The target was a zinc finger CGNR domain-containing protein. Its binding site comprised an arginine-rich loop and the following helix, which presented both basic and hydrophobic side chains.

Target sequence: MDTRFTWVGGRPSVDFTATLGKREQAPFERIPEPADLGRWFREAGLTQDEPAVPGRAYRQAVELREALYRLFTGTRHAADLEVVNRWSSRPLAGPRLTSELRAESATVDLPGLLSSLARDAVDLLSGPLADRIRTCAADECSLLFVDASRAGRRRWCSMNTCGARAKMATYRAVG

Starting sequence of the 70-residue minibinder: MTPIERLEALLAIVREFFEEGGDNPLDVANLAFRFFRRFLRDHGYTDPALVGELRARFEETIRALVREFQ

Modelled complex:
Amino acid sequence: MDTRFTWVGGRPSVDFTATLGKREQAPFERIPEPADLGRWFREAGLTQDEPAVPGRAYRQAVELREALYRLFTGTRHAADLEVVNRWSSRPLAGPRLTSELRAESATVDLPGLLSSLARDAVDLLSGPLADRIRTCAADECSLLFVDASRAGRRRWCSMNTCGARAKMATYRAVG
Amino acid sequence: MTPIERLEALLAIVREFFEEGGDNPLDVANLAFRFFRRFLRDHGYTDPALVGELRARFEETIRALVREFQ
Repeated sequence: MDTRFTWVGGRPSVDFTATLGKREQAPFERIPEPADLGRWFREAGLTQDEPAVPGRAYRQAVELREALYRLFTGTRHAADLEVVNRWSSRPLAGPRLTSELRAESATVDLPGLLSSLARDAVDLLSGPLADRIRTCAADECSLLFVDASRAGRRRWCSMNTCGARAKMATYRAVG
Repeated sequence: MTPIERLEALLAIVREFFEEGGDNPLDVANLAFRFFRRFLRDHGYTDPALVGELRARFEETIRALVREFQ
């Protein structure tokens, strides 16, 4: 089974919701173990090393993921807002600038990484792209993405995968 | 349908690729050429004069679409 993560959402908070795949069919957990969550954070570029993920923090991360998914898809429960706001308001050490003008990240623990995702979600949902959060139009795909394109008409998480498959049947009909 | 009429139907679908693909028109163009190669194969178009005519029309349209969506 494919355990690779997808990175087509355009924002780390959106990509985090993709760790549960195939939501509308047979949901597939891409982070079944705490270590998989640690790997996700490193691959997302939110930390340089894979953080240790205690079981409680793992469960909190899954709770945050589902709250974000519901908010991104237009379901607005007060409890989901409370979850997101609780994490986003958690103090977080900011990045530092080196003499070479490169960002130097503070060491960030797992709760800080969750805070970063929640802050990204608050920024997205309160900003001009909030109404550009899309669900991939492919029947069995549940991936979300932010359509930042000028035309605002992106339909697919990736044109090379879901888009191409969807167009193949239409193409056969032209002959 | 003539081969050119079938090509125009393909090109209408290809325009949808550009409209729906975000701001990556060169990547969309590469996908469109994959569909063109399948189009030739699926219809058995092998005559060099016909294939040349179809390819010229396809390429002309793709260049216009890349300009429009870049």

All structures and effects described here came from computational prediction, and none was confirmed by experiment. Each trial mutated the best binder so far, termed the template, and was judged against it.

Trial 1 tested E20L in binder helix 1. The glutamate had formed salt bridges with target R155 and K167, a hydrogen bond to W156, and packing and backbone contacts with R155. The variant came out behind in the prediction. It could not be placed reliably on the target, perhaps because leucine cannot pair with basic side chains.

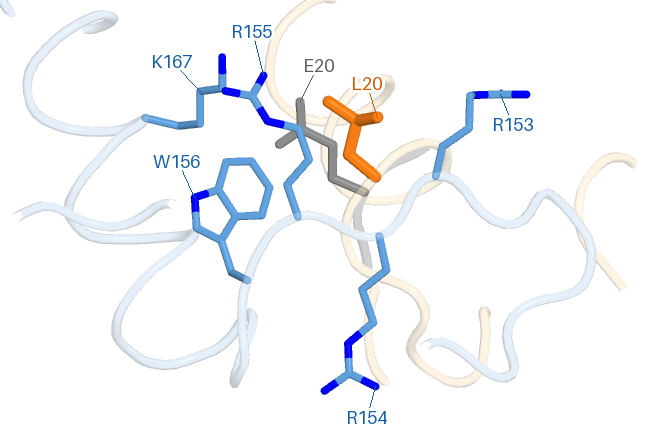
E20L near target R155, W156 and K167, with the old side chain gray, the new one orange and target residues blue. The close-ups each come from a single predicted structure, whose polar contacts are dashed; the discussion ignores those that don't recur across predictions.

In trial 2, D23W replaced a binder loop aspartate that lay against target S149 and hydrogen-bonded to the R150 backbone. Predicted affinity was higher, and the variant became the template. The tryptophan rested against target R154, W156, S158 and M159, suggesting that its broad ring buried more of the target loop.

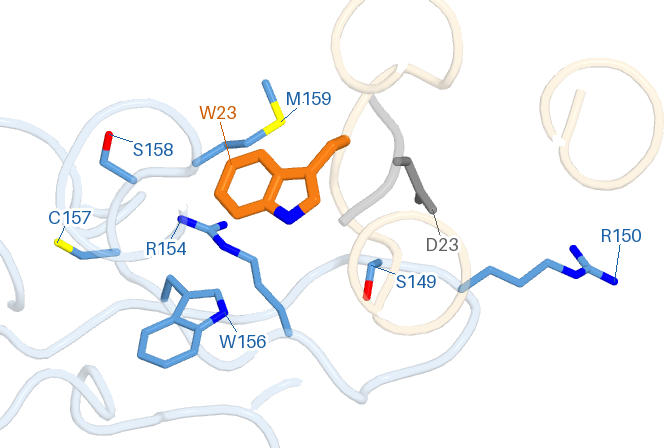
D23W with target S149, R150, R154, W156, S158 and M159.

Trial 3 introduced E16H/R34T. Binder E16, in helix 1, had made a salt bridge with target K167, and binder R34, in helix 2, a hydrogen bond to target N160. The pair was far inferior by the score and gave no dependable binding mode. Loss of either polar contact could have been responsible.

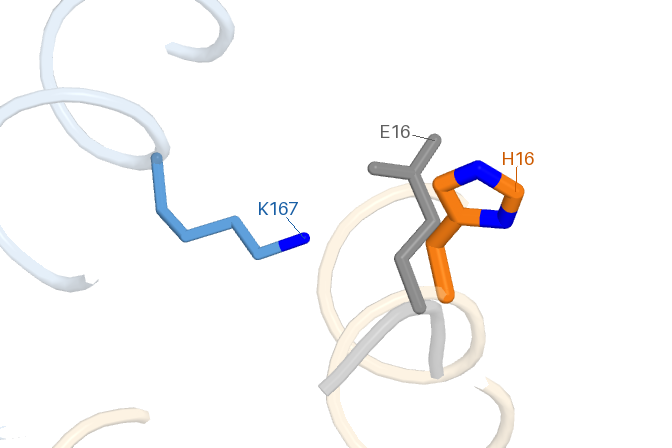
E16H beside target K167.

Trial 4 applied A9R/W23E. A9 in binder helix 1 had touched target Y171, while binder W23 covered target R154, W156, S158 and M159. The variant was predicted to bind more weakly. The arginine only grazed Y171, and the glutamate retained packing with M159 alone. Reduced nonpolar burial was a plausible cause, although neither mutation was tested separately.

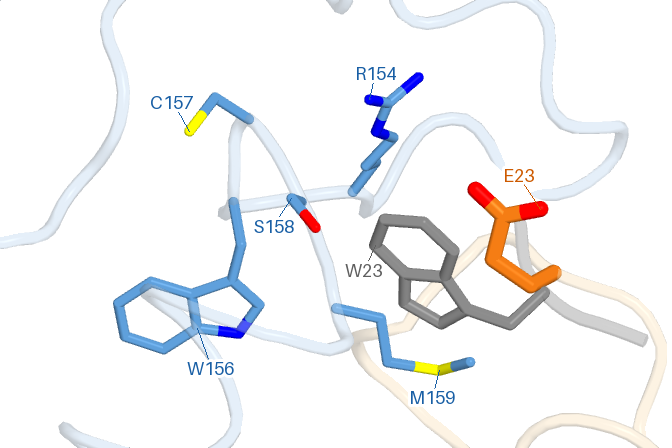
W23E with target R154, W156, S158 and M159.

In trial 5, F17T altered a helix 1 residue of the binder whose ring sat against target M159, G163, A164 and K167. The mutation was predicted to be strongly deleterious. No convincing complex emerged, probably because the short, partly polar threonine could not fill the space left by the ring.

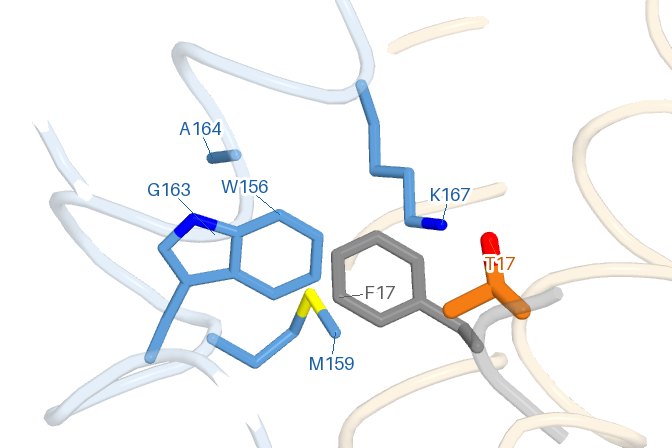
F17T among target W156, M159, G163, A164 and K167.

Trial 6, F17D/R38A, changed the same phenylalanine together with an arginine in binder helix 2 that lay near the like-charged target R172. This design came out far behind in the prediction, and its placement was uncertain. Any relief of charge repulsion may have been outweighed by putting a carboxylate against a largely nonpolar surface.

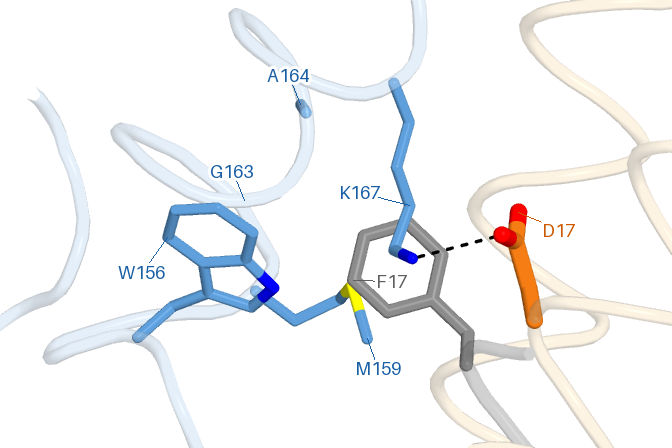
F17D among target W156, M159, G163, A164 and K167.

Trial 7 examined G22K in the binder loop, where the glycine had only brushed target S149 and R154. Predicted affinity was much lower, with no trustworthy docked arrangement. The loop may have needed the backbone freedom of glycine, or the nearby target arginines may have repelled the lysine.

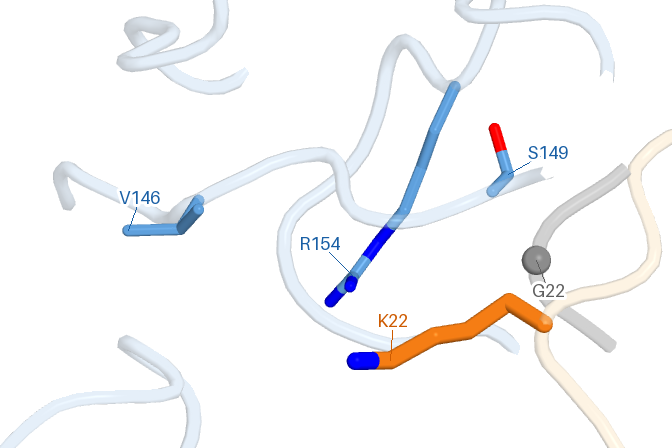
G22K near target V146, S149 and R154.

Trial 8 tested E20F. In this template, the glutamate shared a backbone hydrogen bond with target R154, hydrogen-bonded to W156 and formed a salt bridge with K167. The variant was markedly inferior by the score, and its binding geometry was unresolved. An aromatic ring presumably could not replace the polar interactions of the carboxylate.

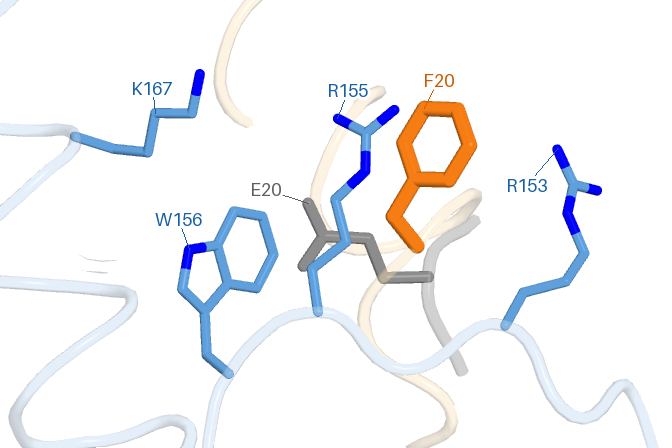
E20F with target R153, R155, W156 and K167.

In trial 9, F17M replaced the binder ring that contacted target M159, G163, A164 and K167. The variant was predicted to bind more tightly and was adopted as the template. Methionine kept the contacts with M159 and K167. Elsewhere, the backbone hydrogen bond of binder E20 moved from target R154 to R155, and binder F35 met target Y171, while binder A9 lost that tyrosine and binder E19 lost its hydrogen bond to target R153. A flexible hydrophobic chain may have filled the site while letting its neighbors settle more favorably.

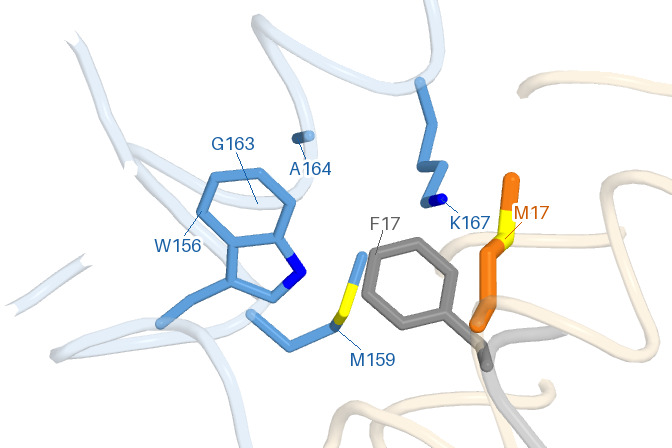
F17M among target W156, M159, G163, A164 and K167.

Trial 10 introduced L31M in binder helix 2, where leucine had leaned on target M159 and A164. The change was predicted to be deleterious. The methionine still reached A164 but exchanged M159 for the polar N160, which probably made a poorer hydrophobic partner.

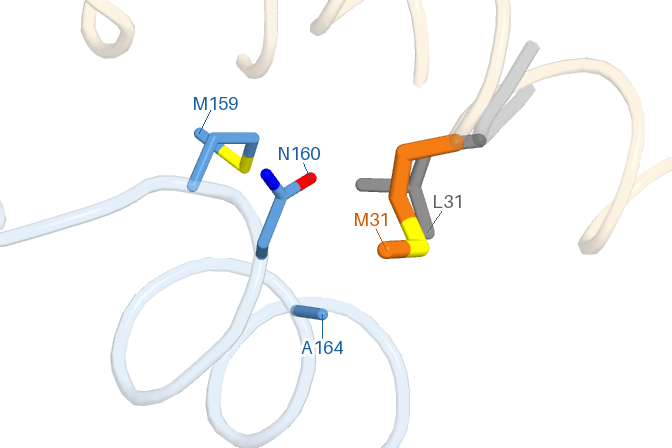
L31M beside target M159, N160 and A164.

Trial 11 tested I13S at a binder helix 1 position nestled against target K167, T170 and Y171. The variant was predicted to bind far more weakly and had no well-defined position on the target. Serine was likely too small and polar to cover this face of the target helix.

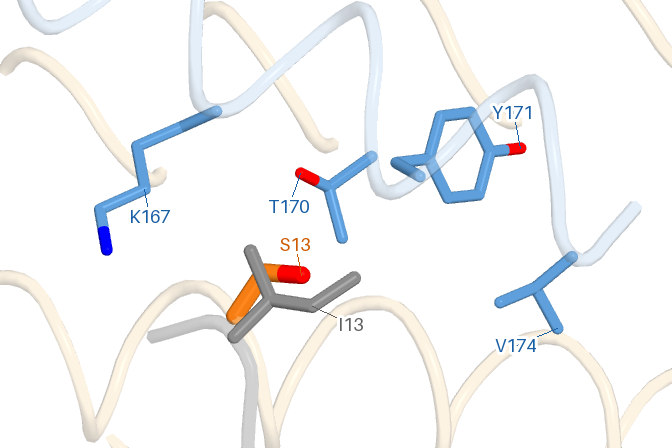
I13S with target K167, T170, Y171 and V174.

Trial 12 applied G21S/W23D to the binder loop. G21 had made only marginal contact with target M159, and W23, in the current template, rested only on target S149. The pair came out far ahead in the prediction and was carried forward. S21 packed against M159, and the restored D23 hydrogen-bonded to the backbone of that residue. Together they may have anchored the loop on M159, at little cost given how little the tryptophan then touched. Neither could be credited alone, particularly as tryptophan had outperformed aspartate in the starting background.

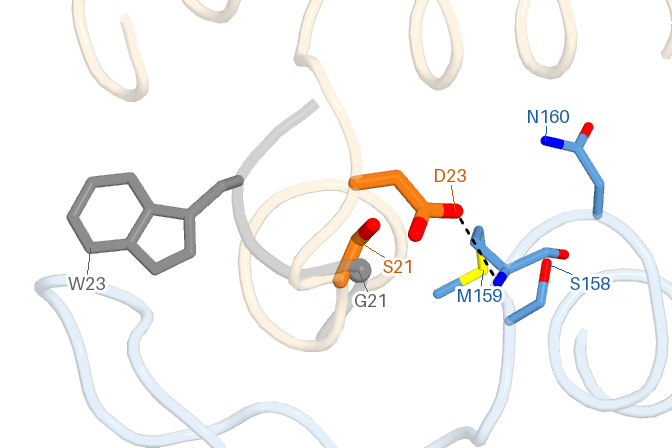
G21S/W23D near target S158, M159 and N160, with the old binder superposed on the new pose.

In trial 13, E20I removed the glutamate that engaged target R155 through backbone, packing and ionic contacts and also bonded to W156 and K167. Predicted affinity was sharply lower. No reliable complex was obtained, consistent with a hydrophobic side chain being ill suited to this basic patch.

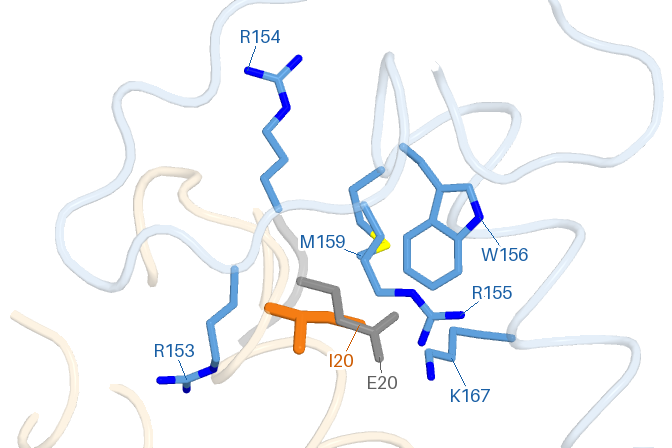
E20I with target R153, R154, R155, W156, M159 and K167.

Trial 14 examined L11Q at a binder helix 1 position with no persistent target contact. The mutation was predicted to be neutral, and the template was retained. Glutamine likewise made no lasting contact, which probably explained the tolerance.

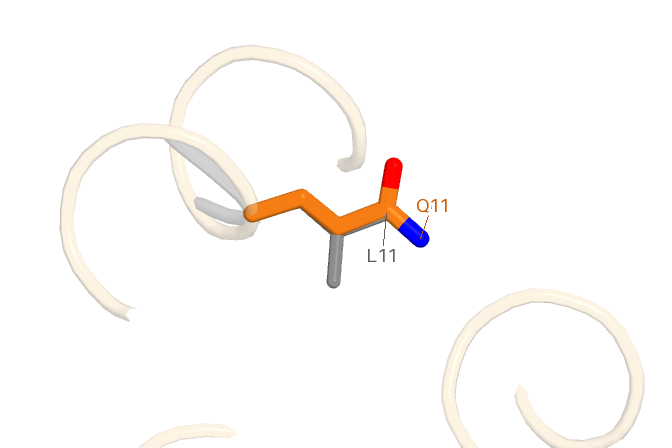
L11Q, with no target residue near enough to be drawn.

Trial 15 tested E20N, replacing the glutamate that paired with target R155 and K167 and hydrogen-bonded to W156. By the score, the variant was greatly inferior. Asparagine preserved the packing and backbone hydrogen bond with R155 but lost the salt bridges and the bond to W156. Polarity alone thus seemed insufficient without the charge and reach of glutamate.

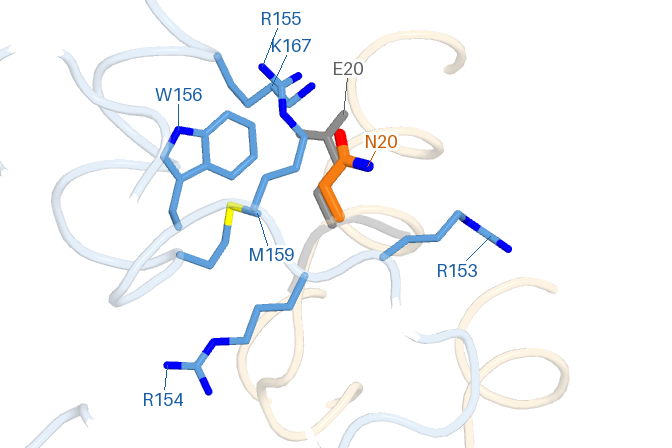
E20N with target R153, R154, R155, W156, M159 and K167.

The best design overall was that of trial 12, which came out far ahead of the start in the prediction and had a confidently modelled interface. It differed from the start by F17M/G21S, position 23 having returned to aspartate.

Final binder sequence: MTPIERLEALLAIVREMFEESGDNPLDVANLAFRFFRRFLRDHGYTDPALVGELRARFEETIRALVREFQ

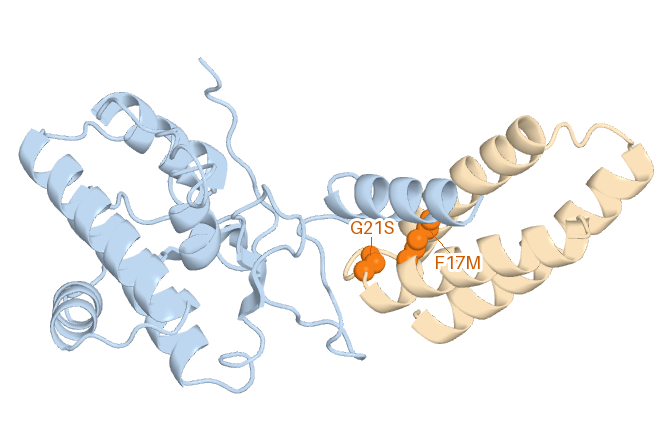
The whole final complex, with the target pale blue, the binder pale orange and side chains that differ from the start as orange spheres.

Overall, the predictions favored a binder that met the basic residues of this target with acids and its nonpolar surfaces with well-fitted hydrophobic groups. Glutamate at binder position 20, linking target R155, W156 and K167, outperformed leucine, phenylalanine, isoleucine and asparagine. Binder E16 also paired with K167, although its contribution was never isolated. Along the hydrophobic face, the preferred binder residues were isoleucine at 13 against the target helix, and methionine at 17 and leucine at 31 against target M159. Binder F35, R38, F39 and D42 surrounded target Y171 but were not tested individually.

In the binder loop, the favored arrangement was serine at 21, glycine at 22 and aspartate at 23, with the serine and aspartate engaging target M159. The predictions argued against uncharged residues at binder position 20, short polar residues at 13 or 17, lysine at 22 and methionine at 31.